# A nanobody against a plant nucleoside diphosphate kinase

The binder covers a patch of Mesangiospermae nucleoside diphosphate kinase 1 where largely hydrophobic strands lie between helices bearing aromatic and charged side chains. It is a 126-residue nanobody, numbered sequentially along its chain rather than by an antibody scheme.

Target sequence: MEQTFIMIKPDGVQRGLVGDLISRFEKRGFFLRGLKLITVERSFAEKHYEDLSAKPFFAGLVEYIISGPVVAMVWEGKNIVSTGRKMIGATNPSNAEPGTIRADFAIEVGR

Starting nanobody: QVQLQESGGGLVQAGGSLRLSCAASGSISSFIAMGWYRQAPGKEREFVAGILIVDVTKYADSVKGRFTISRDNAKNTVYLQMNSLKPEDTAVYYCAVGGLLRGWGYTLSNLPPDYWGQGTQVTVSS

Folding the sequences together gives this model.
């Protein structure tokens, strides 16, 4: 059985969508193996994204990721990497298949 | 800025054990992923073991059942217990930490670290 790491970014947490993501994954027969609510420190975000530090959006990206808590999770299940991506949907919510998390809730993901 | 300092390497006979330690200059409770990599002469650096902030662990197939990764948040330290050592385990072992995933489907074995230690030599003689 595969495992994958999934992180709900601050906008998804602030909108109260953590429970819906968990419910959809459990109903699909996947198993939650770990979950933690964490706050990303600025210095850590700046280091992690340092290869983008010359880009005009860098400061906004750092401010976004530290703007509130994130939920870190590990899920386990057969084909969970590919299936989980399909369930979450396309990066642009307008292009996501109906019934996916991104399409149903228009969740912002980092670009 | 985080600095990582490995210790516990050395020379050991085949079948023996070593415990590597990695002391961090800052709190490790903020890191999503922590792990060990190794590089033998003439080889590319390879993943050995990793531990997520949620205590899920992953091991390279070559070390499963012989190596155990753990952490002690109070001491800001990550450990690698290496048992039943073989000559092919000879390498420089690097501690590495990272935290933020940029996408979906990443595992510990393919997550690029943000910080690296300087490495510690492990030599297993026959």
């Amino acid at each position: 059985m595969e495992q994958t790491f999934i992180m709900i970014k601050p906008d998804g947490v602030q909108r109260g969508l953590v429970g819906d993501l968990i419910s959809r994954f459990e109903k699909r027969g996947f198993f939650l193996r770990g979950l933690k609510l964490i706050t990303v420190e600025r210095s850590f975000a700046e280091k992690h994204y340092e290869d983008l530090s010359a880009k005009p959006f860098f400061a906004g990206l750092v401010e976004y990721i530290i703007s509130g808590p994130v939920v870190a999770m590990v899920w386990e299940g057969k084909n969970i990497v590919s299936t989980g991506r399909k369930m979450i949907g396309a990066t642009n919510p307008s292009n996501a298949e109906p019934g996916t998390i991104r399409a149903d809730f228009a969740i912002e993901v980092g670009r | 800025q985080v600095q990582l300092q490995e210790s516990g390497g050395g020379l050991v006979q085949a079948g023996g054990s070593l415990r590597l330690s990695c002391a961090a200059s800052g709190s490790i409770s903020s890191f999503i992923a922590m792990g060990w990599y190794r590089q033998a002469p003439g080889k590319e650096r390879e993943f050995v073991a990793g531990i997520l902030i949620v205590d899920v662990t992953k091991y390279a197939d070559s070390v499963k059942g012989r190596f155990t990764i753990s952490r002690d948040n109070a001491k800001n330290t990550v450990y690698l217990q290496m048992n039943s050592l073989k000559p092919e385990d000879t390498a420089v072992y690097y501690c590495a930490v990272g935290g933020l995933l940029r996408g979906w489907g990443y595992t510990l074995s393919n997550l690029p670290p943000d910080y690296w230690g300087q490495g510690t030599q492990v030599t297993v003689s026959s």

At the outset, the nanobody's CDR1 loop meets target F5, I38 and F44, while CDR2 lies along target R33 to K36. CDR3 reaches from target H48, Y49 and D51 across to target I6, R85 and I88.

Every structure and outcome here is computed, and none has been tested by experiment. Each mutant is built on and compared with the reference, meaning the best design so far. Residues belong to the nanobody unless marked as the target's.

## W104->R

Binding with W104->R is predicted to hold. In CDR3, the tryptophan rests against target I6, R85 and I88, whereas arginine finds no lasting partner and the nanobody settles differently. The contacts do not explain why losing them costs so little. The starting design remains the reference.

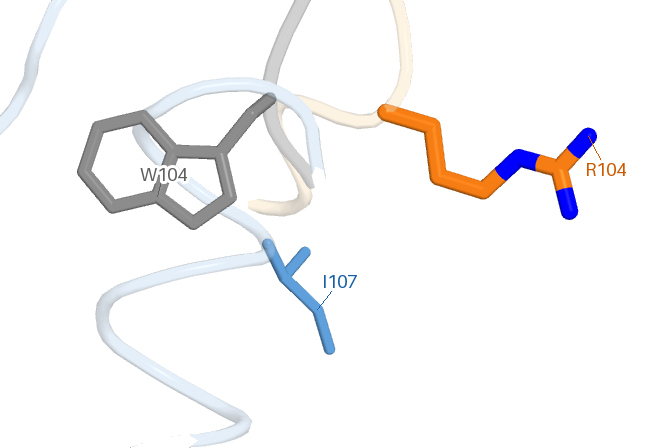
W104->R near target I107, with the old binder laid onto the new pose, the old side chain gray, the new one orange and target residues blue. Throughout, dashed lines are the polar contacts of just the one model drawn; a bond that most other predictions lack is treated as absent in the text.

## L52->V

By the model's reckoning, L52->V binds about as well as the reference. This CDR2 leucine only grazes target F5 and V74. Valine sits more closely against target F5, as does L108, and I53 reaches target L35. These hydrophobic additions bring no clear advantage, so leucine stays.

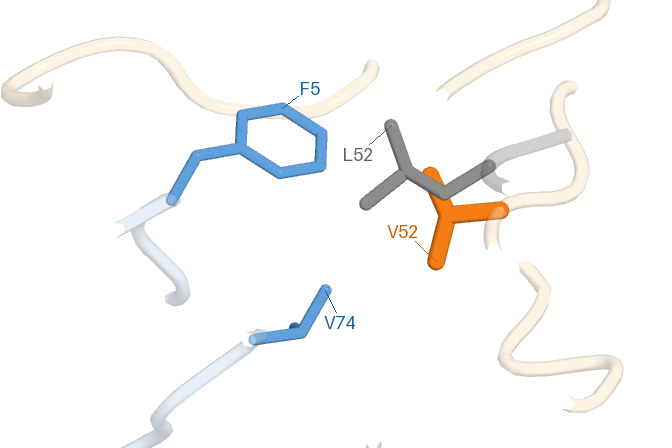
L52->V with target F5 and V74.

## R102->K/T107->N

The computed call for R102->K/T107->N is that binding is flat. In CDR3, R102 lies against target H48 and Y49, hydrogen-bonds to the target H48 backbone and forms a salt bridge with target D51. Lysine keeps only faint contact, and N107 loses threonine's light touch on target Q3. A new hydrogen bond from S30 to target E41 may compensate. Neither substitution is kept.

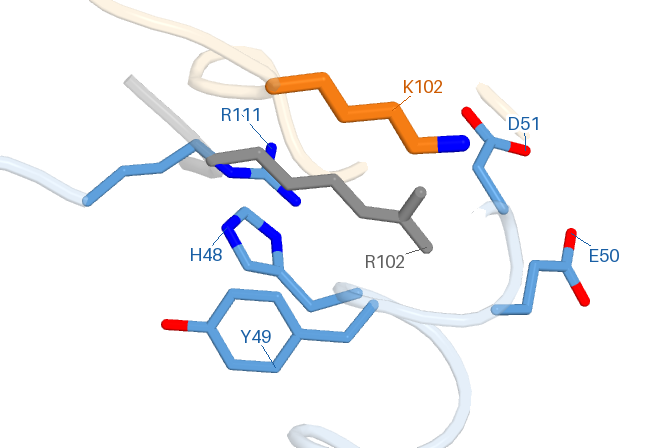
R102->K with target H48, Y49, E50 and D51.

## G99->K

Next comes G99->K, with little predicted effect on binding. Where this CDR3 glycine skims target F44, lysine leans on target H48 and pairs with the negative charge of target E50. However, the nanobody moves, separating F31 from target F44 and I53 from target K36, and breaking D114's hydrogen bond to target H48. Gains and losses seem to cancel, and glycine stays.

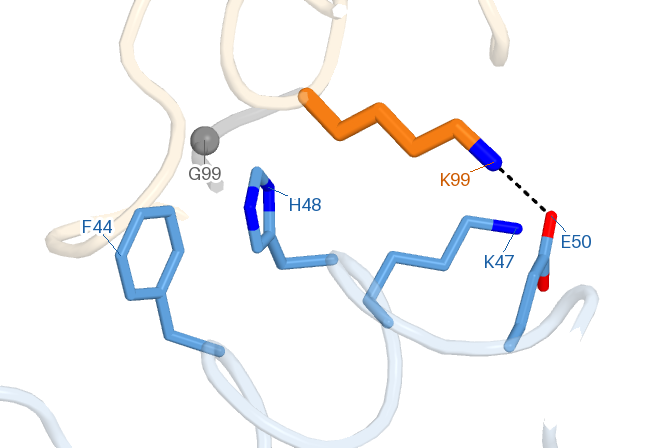
G99->K with target F44, K47, H48 and E50.

## I32->F/W104->Y

Predicted binding holds with I32->F/W104->Y. In CDR1, F32 keeps isoleucine's contacts with target F5 and I38 and adds target A72. Y104 covers tryptophan's site, extends to target T4, V81 and G84, and hydrogen-bonds to the backbone of target I80, V81 and R85. A richer set of contacts need not make a better design, and the reference stands.

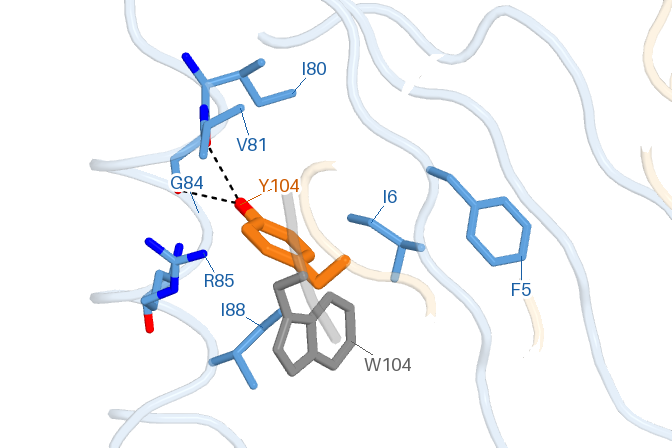
W104->Y with target I6, I80, V81, G84, R85 and I88.

## W104->Y/D114->S

The model puts W104->Y/D114->S level with the reference for binding. This time tyrosine rests only on target I6 and I88. Late in CDR3, serine gives up aspartate's hydrogen bond to target H48 and lies against target K47 instead. That bond appears dispensable in this setting, but the pair is not adopted.

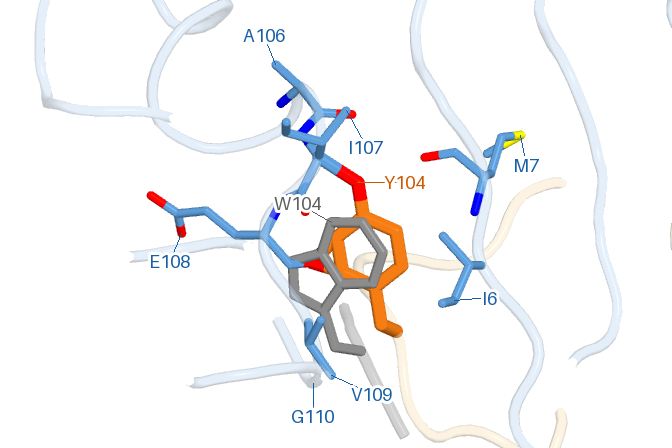
W104->Y with target I6, M7 and A106 to G110.

## T107->N

For T107->N alone, the prediction is flat binding. Threonine just brushes target Q3, and asparagine does the same with target E2 and Q3. Swapping small polar residues at the rim of an interface often matters little, which fits here. Threonine stays.

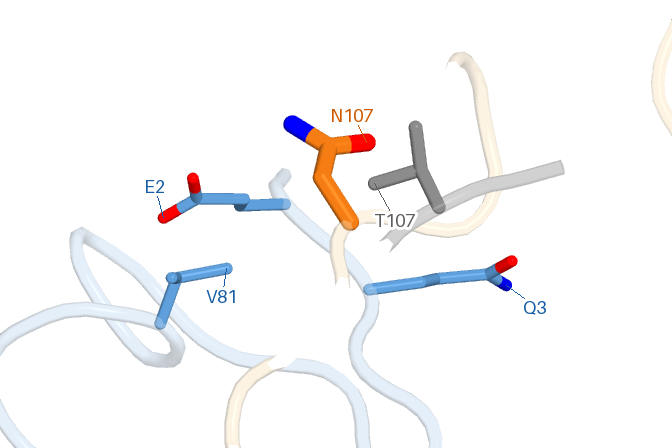
T107->N with target E2, Q3 and V81.

## L100->V

Turning to L100->V, the model sees no real change in binding. This CDR3 leucine sits loosely near target M7, F44 and H48, while the shorter valine settles against target F5. One modest hydrophobic contact apparently substitutes for another, and the reference is unchanged.

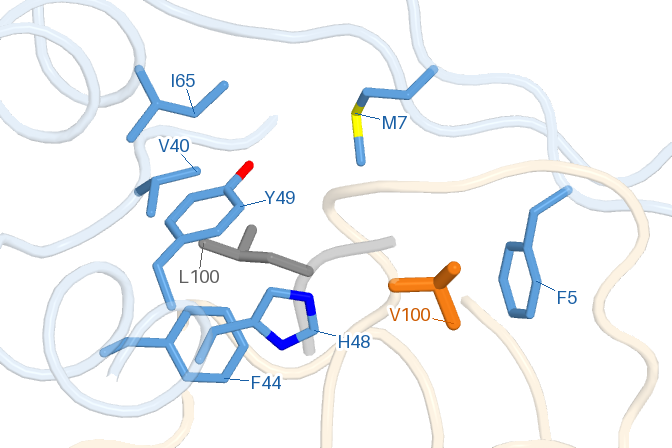
L100->V with target F5, M7, F44 and H48.

## S30->H/R102->K/G105->V

Binding with S30->H/R102->K/G105->V is expected to hold. In CDR1, H30 turns serine's glancing contacts with target E41 and F44 into closer ones, adds target V40 and hydrogen-bonds to the target T39 backbone. V105 leans on target R85, which glycine only skims, and Y106 engages target T4 and F5.

Against this, K102 loses arginine's hold on target H48, Y49 and D51. The repositioned nanobody also gives up contacts from I53, W104 and D114. The trade looks even, and nothing is carried forward.

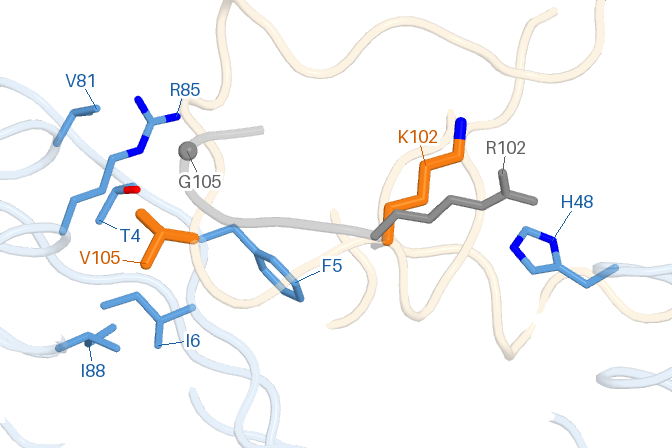
G105->V and R102->K with target T4, F5, H48 and R85.

## V56->Y

In the model, V56->Y is about as good a binder as the reference. This CDR2 valine touches target R33 and V74. Tyrosine keeps target V74 but exchanges target R33 for target Q3, with which it forms a hydrogen bond. The site seems to accept either size, and valine stays.

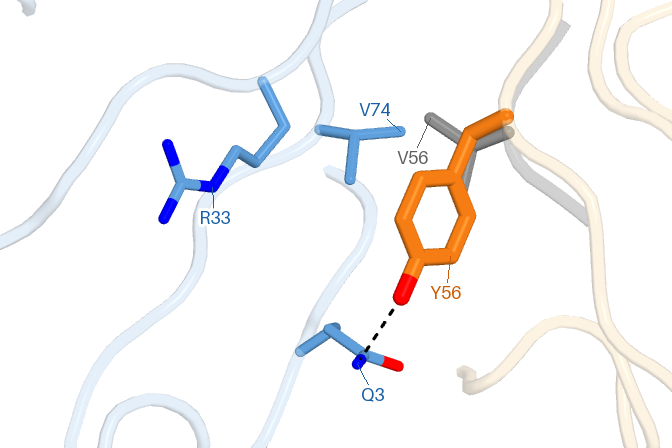
V56->Y with target Q3, R33 and V74.

## W104->Y/G105->M

The computed call for W104->Y/G105->M is that binding is up. Methionine spreads over target T4, I6, V81, G84, R85 and I88, taking over tryptophan's site from a position where glycine makes almost no contact. Y104 now lies against target R102 and forms a main-chain hydrogen bond with target M7. L101 and Y106 gain backbone hydrogen bonds to target K9 and T4, respectively, and I32 reaches target M7.

A flexible, nonpolar side chain plausibly suits this hollow and lets the loop lie along the target strand. Tyrosine brings no gain in its earlier pairings, but methionine is never tried alone, so the credit belongs to the pair. This mutant becomes the reference.

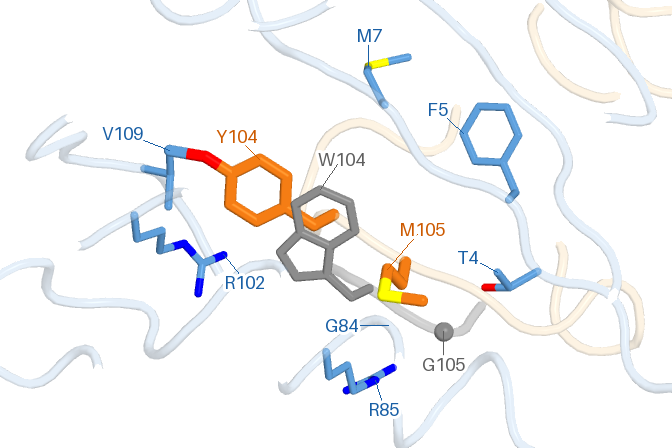
W104->Y and G105->M with target T4, M7, G84, R85 and R102.

## R102->L/L108->F/Y115->F

With R102->L/L108->F/Y115->F, the prediction is a large drop in binding. The model cannot place this mutant reliably, so only the old contacts can guide us. Leucine cannot reproduce R102's salt bridge to target D51, position 108 becomes bulkier beside target Q3, and Y115 loses its hydroxyl near target K47. Any of these CDR3 changes could contribute, and all are discarded.

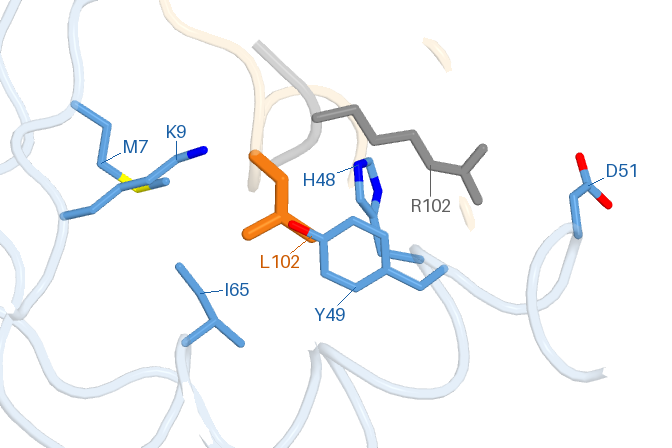
R102->L with target H48, Y49 and D51.

## S30->G

Binding with S30->G is predicted to worsen. In the current reference, serine hydrogen-bonds to target E41, whereas glycine merely grazes target F44. New contacts appear at Q1, I53 and L100, but I32 leaves target I38, V54 leaves target K36 and L100 leaves target F5. A polar side chain here probably steadies CDR1, consistent with histidine being tolerated earlier. Serine stays.

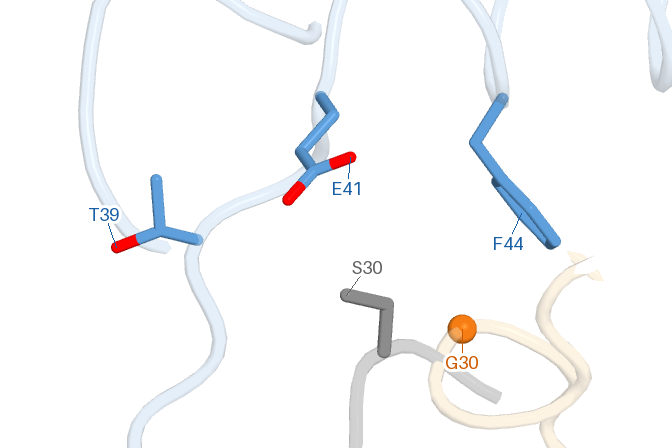
S30->G with target T39, E41 and F44.

## L101->V

By the model's reckoning, L101->V is a stronger binder than the reference. This CDR3 leucine occupies a pocket lined by target M7, V40, F44, H48, Y49 and I65. Valine contacts only target F5 and M7, and keeps the backbone hydrogen bond to target K9 while losing those to target H48 and Y49.

Meanwhile L100 moves from target F5 to target M7 and V40, L52 meets target F5, and framework R71 no longer sits near the like charge of target K36. The smaller residue may let its neighbours fit better. With no other substitution present, valine earns the credit and joins the reference.

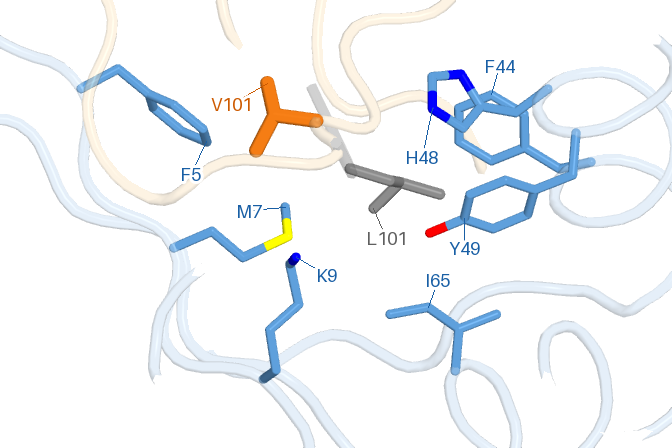
L101->V with target F5, M7, K9, H48 and Y49.

## I32->N/I53->E/G98->R

For I32->N/I53->E/G98->R, the predicted call is that binding is sharply down. No dependable bound arrangement emerges. Asparagine makes position 32 polar where isoleucine covers hydrophobic target F5, M7 and I38, and arginine adds bulk and charge to CDR3 near target F44. In CDR2, glutamate might pair with target K36, but it does not rescue the combination. The cause cannot be isolated, and the reference stands.

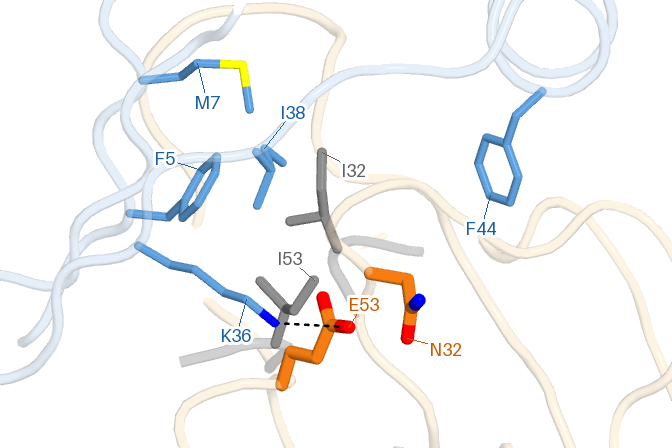
I32->N and I53->E with target F5, M7, K36 and I38.

## F31->R/M105->R/D114->T

Next is F31->R/M105->R/D114->T, predicted to reduce binding greatly. Here too the model finds no trustworthy placement. The substitutions remove F31's aromatic contact with target F44, put a positive charge in methionine's hollow beside target R85, and replace the aspartate that hydrogen-bonds to target H48. Repulsion at position 105 is plausible but untested on its own. None is kept.

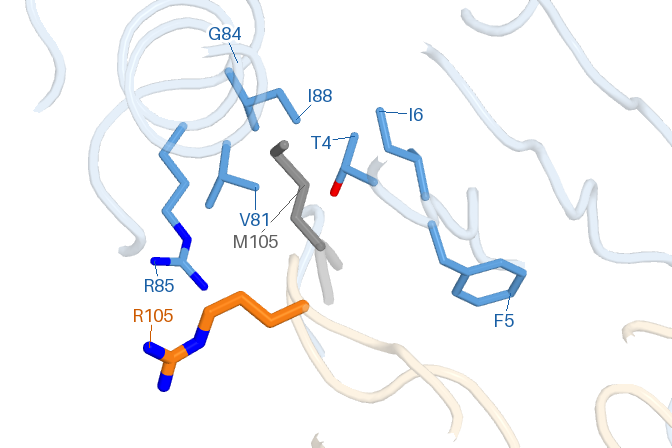
M105->R laid onto the earlier design's pose, with target I6, V81, R85 and I88.

## I53->V/L100->H/Y115->W

Predicted binding improves with I53->V/L100->H/Y115->W. V53 keeps isoleucine's contact with target K36 and adds target I38. H100 retains leucine's contacts with target V40, H48 and I65, exchanges target M7 and F44 for target K9 and Y49, and makes a backbone hydrogen bond to target H48. W115 spans target F44 and K47, where tyrosine reaches only the latter.

Histidine's polar ring may suit a pocket mixing aromatic and polar groups, and tryptophan offers a broader face to the helix. The gain comes even though R71 is again near target K36. No substitution can be credited separately, and all three enter the reference.

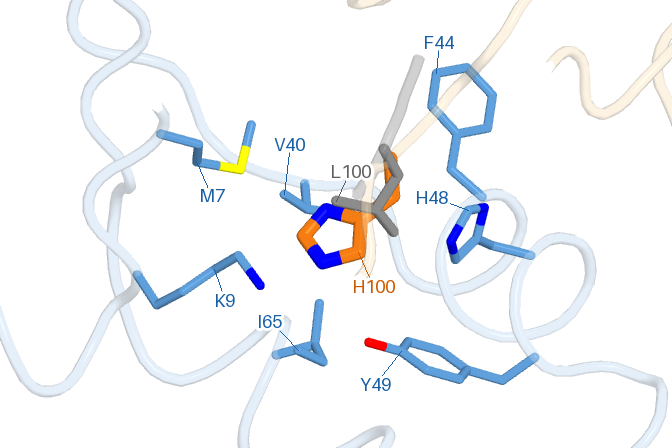
L100->H with target K9, V40, H48, Y49 and I65.

## H100->R/W115->M

The model makes H100->R/W115->M a far weaker binder than the reference. Of histidine's pocket, arginine touches only target H48, while methionine keeps target K47 but loses target F44. Despite some gains elsewhere, I32 leaves target M7, V53 leaves target K36, and V101's backbone hydrogen bond switches from target K9 to target H48. A long, charged side chain probably fits the pocket poorly, though losing tryptophan may also matter. Both are rejected.

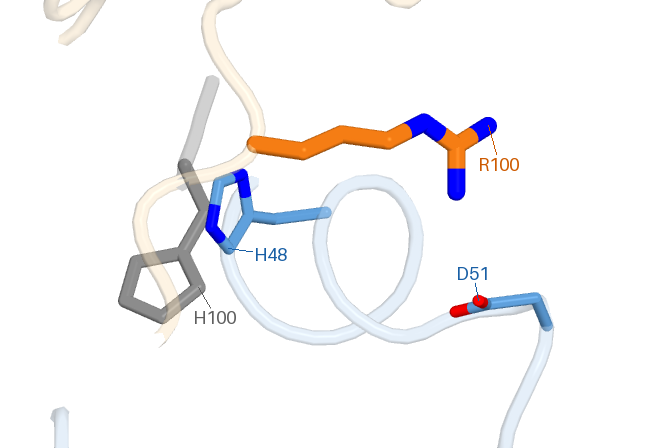
H100->R with target H48 and D51, the old binder laid onto the new pose.

## R102->K

The computed call for R102->K alone is that binding is far down. Lysine preserves the salt bridge with target D51, the contacts with target H48 and Y49, and the backbone hydrogen bond to target K9. It loses arginine's hydrogen bonds to target H48, however, and V101, V53 and L108 lose their links to target K9, K36 and T4, respectively.

Charge alone seems insufficient here. Lysine is tolerated in combinations on the starting design, so arginine's forked, hydrogen-bonding tip may become critical only once the loop fits as it now does. Arginine stays.

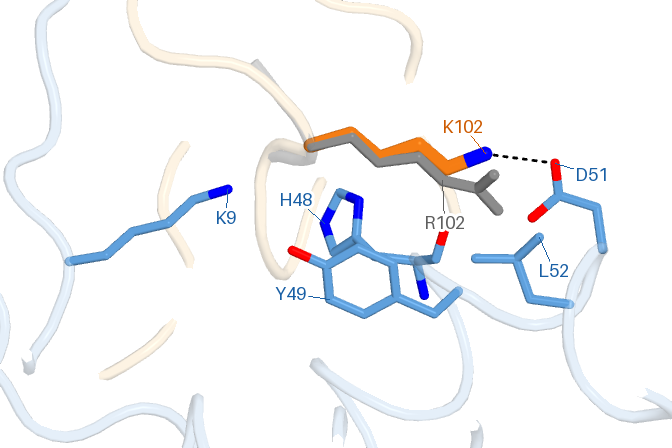
R102->K with target K9, H48, Y49 and D51.

## The best design

The best design carries I53->V/L100->H/L101->V/W104->Y/G105->M/Y115->W. It is predicted to bind far better than the starting nanobody, although confidence in its modelled interface is moderate.

Final sequence: QVQLQESGGGLVQAGGSLRLSCAASGSISSFIAMGWYRQAPGKEREFVAGILVVDVTKYADSVKGRFTISRDNAKNTVYLQMNSLKPEDTAVYYCAVGGHVRGYMYTLSNLPPDWWGQGTQVTVSS

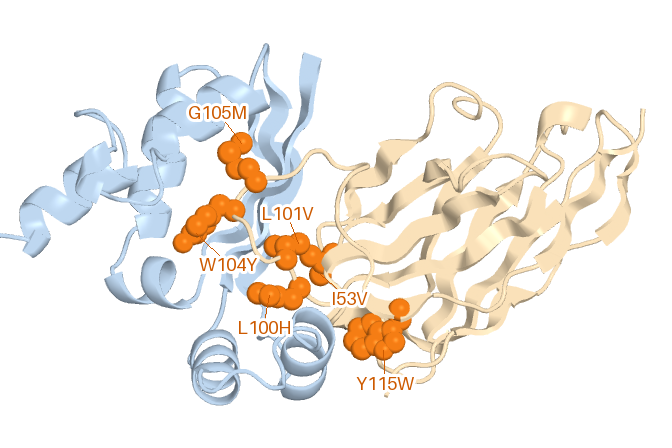
The whole final complex, with the target pale blue, the binder pale orange and side chains that differ from the start as orange spheres.

## What this target wants from a binder

The predictions favor a CDR3 whose backbone hydrogen-bonds along target T4, F5, M7 and K9, with side chains anchoring it on either side. On one side, flexible, nonpolar M105, in company with Y104, fills the hollow at target I6, V81, R85 and I88. On the other, the ring of H100 sits among target V40, H48, Y49 and I65, and R102 both pairs with target D51 and hydrogen-bonds to target H48. Between them, position 101 does better with valine than with leucine.

Around this core, the favored design has aromatic F31 and W115 against target F44, polar S30 at target E41, and hydrophobic I32, V53, V54 and V56 over the target strands. The evidence is most direct at positions 30, 101 and 102, where single substitutions change the outcome.

The predictions argue against glycine at 30 and, in the refined loop, lysine at 102. Less certainly, because they come in combinations, they disfavor arginine at 100 or 105 and a polar residue at 32. Extra contacts at the rim bring little when the central loop fits no better.